# Substitutions in a nanobody directed at NifU

The target is a bacterial member of the family of nitrogen fixation protein NifU and related proteins.

Target sequence: MIDDLRELYQEVILDHGKNPRNFRHPDDANREAKGENPMCGDRFMVYLTLKDGVVDDVAFQGRGCAISTASASMMTELVHGKTAEEAETLFHAFHELCTQDEPDIPEGVDDETMEKLMVMSGVRQFPVRVKCATLAWHAMNAALHGEATASSDQY

Starting nanobody, numbered sequentially along the chain: QVQLVESGGGSVQAGGSLRLSCAASGYTFSDLVMGWFRQAPGKEREGVAALPVLIRRAYYADSVKGRFTVSLDNAKNTVYLQMNSLKPEDTALYYCAAFPIGALLFPDSDGDLYWGQGTQVTVSA

Backbone model:
């Protein structure tokens, strides 16, 4: 139980940071947004293919630290196949986990998804790391709304 | 350093109930993942339940689902294991365990599990 959660947390940080999923520039994206963190220099472009309100494809490129890269990689797996509304809900849930001592988590998030979102919640103690962990999610949310740029430094 | 102090063990007849307590100190309580393990004589230690304190969503081993419930008291930095419908097979030394969730973000951190000393639960037929 508890040691399985610990192993999952270590695996996501190490594996997704080194071998990021969906690290590519797709030919058929119809939404894109740039995420920049001016404080540490992380830069990602997030690409979406929205079809009938569903995230049919999601990818990213750029450079960042291990935390921001792992978070971006994990994000692409979690939001693939979701509706735009569901993807935005996951973004807000993840942001709550990373920023609040009493996060307001929606009831519809299943246990497996919740475990993966919690991987990064330890960044809550480290404000600079919060910006790293959330950057790609901010860019994904901007792309959902047709906005070209997002920045986690707005706070 | 996380410090864990268990209490509440004892002897009970089959079908009875016990509640274990684990008080945590030395770290921010909301950043802990707390849990319970047990080890019966001659058996390997097994996980019983886990509770990430931040979200308060408990996870259970299949062998205890529906009979055991984890809860917490933030004011006392304490996690409880309520054990109902106890069976002789539940006889074991029960350990509280924890890790700080943020320690895993840093590869060089001392983020290993922290353990209590254990409390004995004995269920007679």
């Amino acid at each position: 139980m508890i040691d399985d959660l610990r192993e999952l947390y270590q695996e996501v940080i190490l594996d997704h940071g080194k071998n990021p999923r969906n690290f590519r520039h797709p030919d058929d994206a119809n939404r894109e947004a740039k995420g920049e963190n001016p404080m540490c220099g992380d830069r990602f472009m997030v690409y979406l293919t929205l079809k009938d309100g569903v995230v049919d494809d999601v990818a990213f490129q750029g450079r960042g630290c291990a935390i921001s890269t792992a978070s971006a990689s994990m994000m692409t797996e979690l939001v693939h196949g979701k509706t735009a509304e569901e993807a935005e809900t996951l973004f807000h849930a993840f942001h709550e986990l990373c920023t609040q001592d009493e996060p307001d988590i929606p009831e519809g998030v299943d246990d497996e998804t919740m475990e993966k979102l919690m991987v990064m919640s330890g960044v809550r103690q480290f404000p600079v790391r919060v910006k790293c962990a959330t950057l790609a999610w901010h860019a994904m949310n901007a792309a959902l709304h047709g906005e070209a740029t997002a920045s986690s430094d707005q706070y | 350093q996380v410090q864990l102090v268990e209490s509440g063990g004892g002897s009970v007849q089959a079908g009875g109930s016990l509640r274990l307590s684990c008080a945590a100190s030395g770290y921010t309580f909301s950043d802990l993942v707390m849990g319970w393990f047990r080890q019966a004589p001659g058996k390997e230690r097994e996980g019983v339940a886990a509770l990430p304190v931040l979200i308060r969503r408990a996870y259970y081993a299949d062998s205890v689902k529906g009979r055991f419930t984890v809860s917490l008291d933030n004011a006392k930095n304490t996690v409880y294991l309520q054990m109902n419908s106890l069976k002789p097979e539940d006889t074991a030394l029960y350990y509280c365990a924890a890790f700080p969730i943020g320690a895993l973000l840093f590869p060089d951190s001392d983020g290993d599990l922290y353990w209590g000393q254990g409390t004995q639960v004995t269920v007679s037929a």

None of these binders has been made or assayed, and all structures and effects on binding are predictions.

## 1. p.Leu104Ala

Binder Leu104, in CDR3, lies against target helix residues Arg6, Tyr9 and Gln10. When alanine replaces it, predicted affinity rises, and this variant becomes the parent for further substitutions. Ala104 keeps only Tyr9, while binder Tyr59 gains a hydrogen bond to target Glu115 and binder Ile101 reaches target Met118 and Val119. The smaller side chain may let the loops settle more favorably.

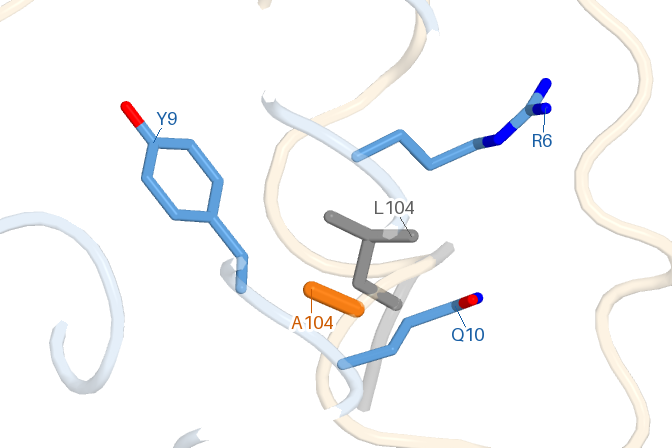
Close-up of p.Leu104Ala, with the old side chain gray, the new one orange and target Arg6, Tyr9 and Gln10 blue. Here and below, any dashes link polar atoms that lie close in one sampled model; only those that persist from model to model count as bonds in the text.

## 2. p.Phe99Leu

In CDR3, Phe99 touches target Ile2, Arg6 and Tyr9. Relative to the parent, p.Phe99Leu is predicted to bind far worse and is dropped. Leu99 exchanges Tyr9 for target Leu5. Although still hydrophobic, leucine probably fills this space less well than a broad aromatic ring.

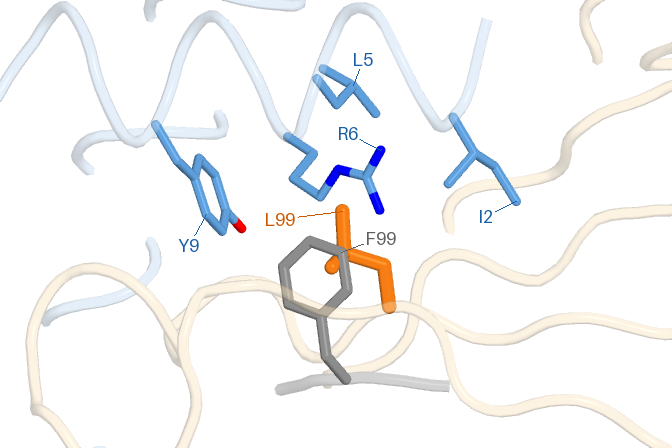
The p.Phe99Leu site with target Ile2, Leu5, Arg6 and Tyr9.

## 3. p.Tyr59Arg/p.Phe99Leu/p.Ala104Asn/p.Leu105Ile

Tyr59 of CDR2 contacts target Leu5 and Glu115. In CDR3, Phe99 and Ala104 share target Tyr9, and Leu105 meets target Ile13, Met120, Gly122 and Val123. The combination's modelled affinity is diminished versus the parent, which stays.

Arg59 forms a salt bridge with target Glu115, Asn104 adds target Ile13, and Ile105 trades Ile13 and Gly122 for target Ile67. Leu99, unfavorable alone, may contribute to the loss, but the four effects cannot be separated.

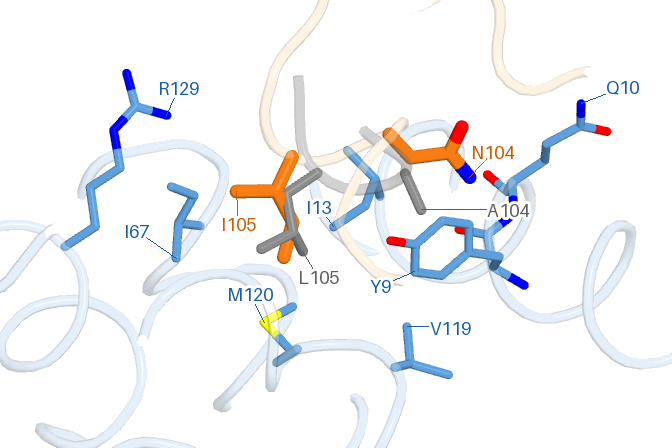
Substitutions p.Ala104Asn/p.Leu105Ile with target Tyr9, Ile13, Ile67 and Met120.

## 4. p.Val33Ile/p.Leu113His

Val33 of CDR1 rests on target Ile2, and Leu113 of CDR3 on target Ile2, Asp3 and Arg6. When both are substituted, computed affinity falls sharply, so the parent is kept. The binder shifts, bringing Ile33 to target Leu5 and Tyr9, while His113 hydrogen-bonds to target Asp4 and the Leu5 backbone. Binder Phe37 also leaves Ile2, suggesting a disturbed fit around that residue.

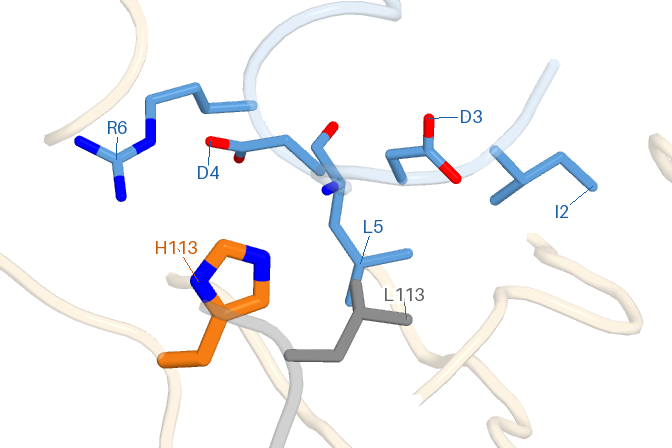
The p.Leu113His site with target residues Ile2 through Arg6.

## 5. p.Tyr59Phe

Binder Tyr59 touches target Leu5 and hydrogen-bonds to target Glu115. Compared with the parent, p.Tyr59Phe is expected to bind much more weakly and is discarded. Phe59 lies against target Asp111 and Glu115 without the hydrogen bond. A ring lacking its hydroxyl probably suits these acidic neighbors poorly.

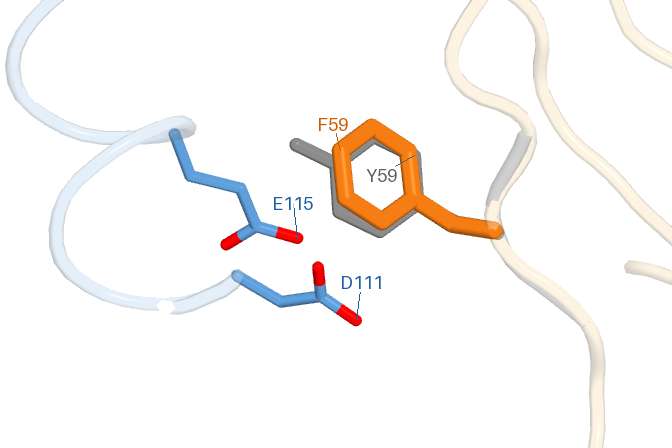
Substitution p.Tyr59Phe near target Asp111 and Glu115, with the parent superposed on the new pose.

## 6. p.Thr28Asn

Thr28 of CDR1 only grazes target Asp101 and Gln125. With p.Thr28Asn, predicted affinity is improved, and the variant becomes the parent. Asn28 is equally peripheral, brushing target Asp101 and Arg124, while the backbone of binder Ala103 gains a hydrogen bond to target Gln10. The local contacts do not explain the gain.

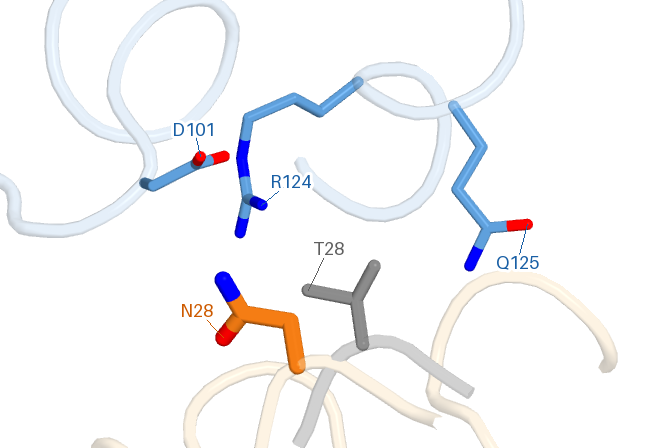
The p.Thr28Asn site with target Asp101, Arg124 and Gln125.

## 7. p.Gly35Thr/p.Leu54Asp

Gly35 of CDR1 scarcely reaches target Ile2, whereas Leu54 of CDR2 sits against target Leu97 and Met118. When these substitutions enter the binder, predicted affinity drops steeply, and neither is kept. The complex cannot be modelled reliably. Placing a charge against hydrophobic residues is a plausible cause, as is crowding at position 35.

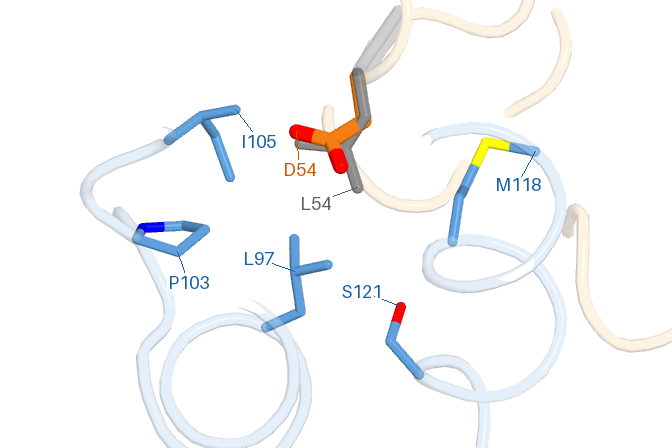
Substitution p.Leu54Asp, superposed on the parent's pose, with target Leu97, Pro103, Ile105 and Met118.

## 8. p.Pro52Ile

Pro52 of CDR2 contacts target Met118. Relative to the parent, p.Pro52Ile is predicted to bind about equally, and the parent stands. Ile52 touches target Leu5 instead, so one hydrophobic contact may simply offset another.

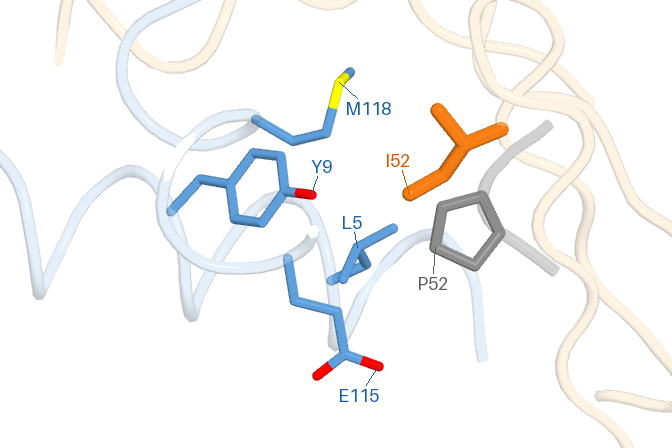
The p.Pro52Ile site with target Leu5, Tyr9, Glu115 and Met118.

## 9. p.Ser30Arg

Ser30 of CDR1 makes marginal contact with target Asp101. For p.Ser30Arg, computed affinity is greatly diminished versus the parent, which remains. Arg30 forms a salt bridge with target Glu102 and a hydrogen bond to the Asp101 backbone, gains that do not account for the result. The cost may lie elsewhere, since binder Ile55, Ile101 and Ala103 lose contacts with target Glu115, Val119 and Gln10, respectively.

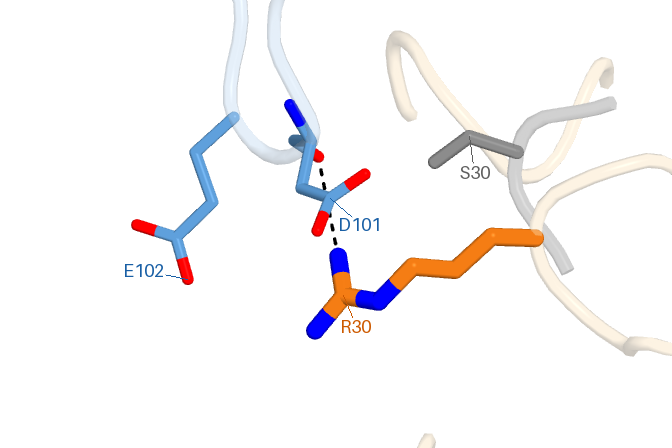
Substitution p.Ser30Arg beside target Asp101 and Glu102.

## 10. p.Asp31Leu

Asp31 of CDR1 makes a salt bridge with target Arg124. When leucine takes its place, modelled affinity falls, and the variant is set aside. Leu31 only skims target Leu97, Met118 and Arg124. In this parent, it apparently gives up a charge pair without gaining firm packing.

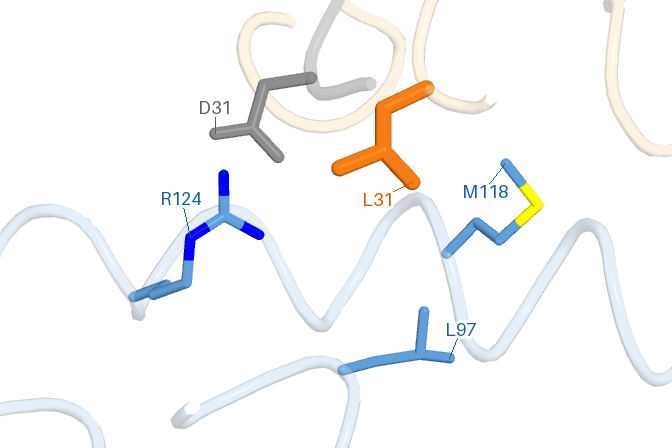
The p.Asp31Leu site with target Leu97, Met118 and Arg124.

## 11. p.Gly35Ile/p.Tyr59Phe/p.Ile101Val/p.Pro107Asn

Binder Gly35 grazes target Ile2, and binder Tyr59 contacts target Leu5 and Glu115. In CDR3, Ile101 meets target Tyr9, Met118 and Val119, and Pro107 meets target Leu14. Against the parent, this variant is expected to bind worse and is not adopted.

Ile35 remains marginal, Phe59 lacks the Glu115 hydrogen bond, Val101 exchanges Val119 for target Gly122, and Asn107 hydrogen-bonds to target Gln10. The missing hydroxyl may contribute, though no single cause is isolated.

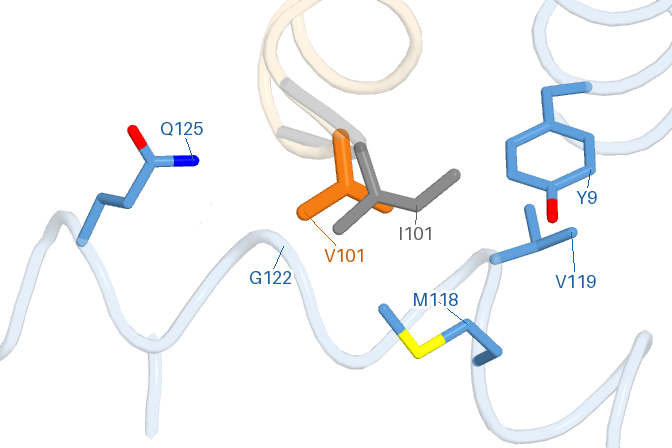
Substitution p.Ile101Val with target Tyr9, Met118, Val119 and Gly122.

## 12. p.Ala50Leu

Ala50 of CDR2 fits against target Met1 and Ile2. With p.Ala50Leu, predicted affinity is much reduced, leaving the parent in place. Leu50 contacts target Leu5 instead, and binder Val33 loses Ile2. The larger side chain probably takes space needed by the target's N-terminus.

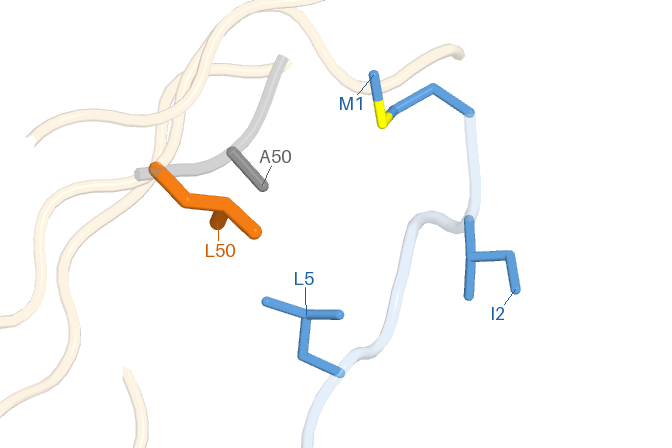
The p.Ala50Leu site with target Met1, Ile2 and Leu5.

## 13. p.Ile55Lys/p.Phe106Trp/p.Asp110Tyr/p.Leu113Phe

Ile55 of CDR2 lies along target Met114, Glu115 and Met118. In CDR3, Phe106 touches target Phe126, Leu113 touches target Asp3, and Asp110 has no consistent partner. When all four are replaced, computed affinity falls heavily, and the variant is dropped. Its placement is too uncertain to assign contacts. A charge beside the methionines or extra bulk in CDR3 could be responsible.

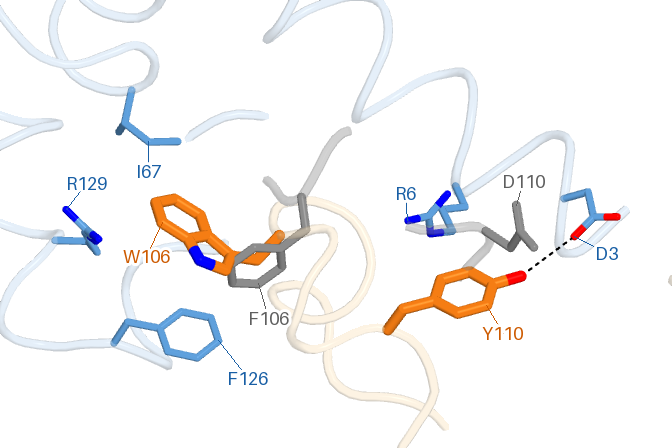
Substitutions p.Phe106Trp/p.Asp110Tyr with target Asp3, Arg6, Ile67, Phe126 and Arg129.

## 14. p.Ser30Arg/p.Asp31Leu/p.Pro52Ile/p.Arg56Lys

Binder Ser30 brushes target Asp101, Asp31 pairs with target Arg124, and Pro52 touches target Met118, while Arg56 of CDR2 has no stable contact. Relative to the parent, the combination is predicted to bind better and replaces it.

Arg30 forms a salt bridge with target Glu102 and hydrogen-bonds to the backbone of target Pro103. Leu31 rests against target Arg124, Ile52 meets target Glu115 and Met118, and Lys56 remains unengaged. Individually, two of these substitutions are unfavorable and one is neutral, which suggests that CDR1 and CDR2 adjust together. A contribution from Lys56 cannot be excluded.

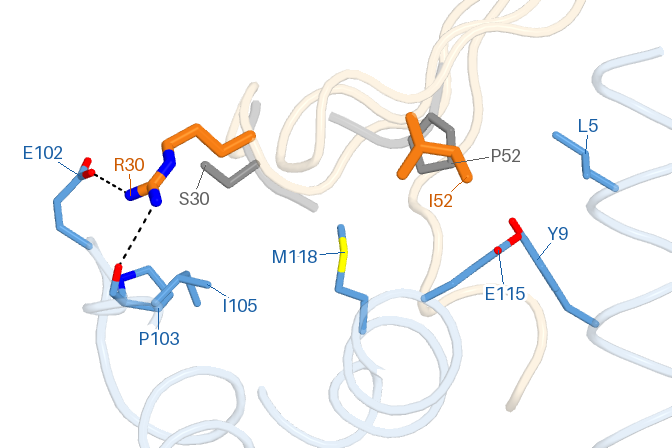
Substitutions p.Ser30Arg/p.Pro52Ile with target Glu102, Pro103, Glu115 and Met118.

## 15. p.Phe99Tyr/p.Gly111Pro

In CDR3, Phe99 contacts target Ile2, Arg6 and Tyr9, and the Gly111 backbone hydrogen-bonds to the same arginine. The pair's predicted affinity is improved over the parent, and both substitutions are kept.

Tyr99 retains Ile2 and Arg6, Pro111 preserves the backbone bond, and binder Asp110 gains a hydrogen bond to target Gln10. Proline may stiffen the loop while tyrosine conserves the aromatic ring, but their separate effects are unknown.

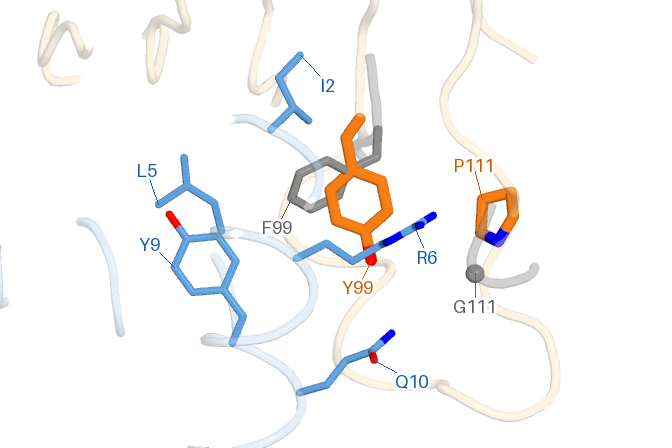
Substitutions p.Phe99Tyr/p.Gly111Pro with target Ile2, Arg6, Tyr9 and Gln10.

## What the predictions favor

The best design is variant 15, which also carries the substitutions of variants 1, 6 and 14. Its interface is modelled with confidence, and it is predicted to bind far better than the starting nanobody.

Final sequence: QVQLVESGGGSVQAGGSLRLSCAASGYNFRLLVMGWFRQAPGKEREGVAALIVLIKRAYYADSVKGRFTVSLDNAKNTVYLQMNSLKPEDTALYYCAAYPIGAALFPDSDPDLYWGQGTQVTVSA

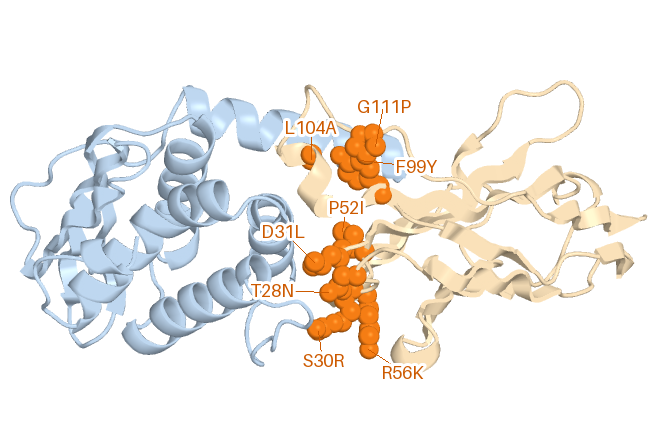
The final complex, with the target pale blue, the binder pale orange and side chains that differ from the start as orange spheres.

Around the target's N-terminal residues, the predictions favor a close hydrophobic fit from binder Val33, Phe37 and Leu113, with small side chains at positions 50 and 104 and an aromatic ring at 99. Tyrosine is preferred to phenylalanine at binder position 59, although its hydrogen bond is absent from the final model. The target stretch from Met114 to Phe126 takes nonpolar side chains, supplied by binder Leu31, Ile52, Leu54, Ile55, Ile101, Leu105 and Phe106.

Complementary charges complete the interface: binder Arg30 pairs with target Glu102, binder Arg57 with target Asp111 and Glu115, and binder Asp110 with target Arg6. In the binder, Asn28 is favored as a single substitution, Pro111 is supported only alongside Tyr99, and Arg30 and Leu31 are favored only in the set containing Ile52 and Lys56.

The predictions argue against leucine at binder position 50 or 99, removal of the Tyr59 hydroxyl, and Arg30 or Leu31 introduced alone. More tentatively, because the evidence comes from combined substitutions, they disfavor charges at binder positions 54 and 55 and larger side chains around target Ile2.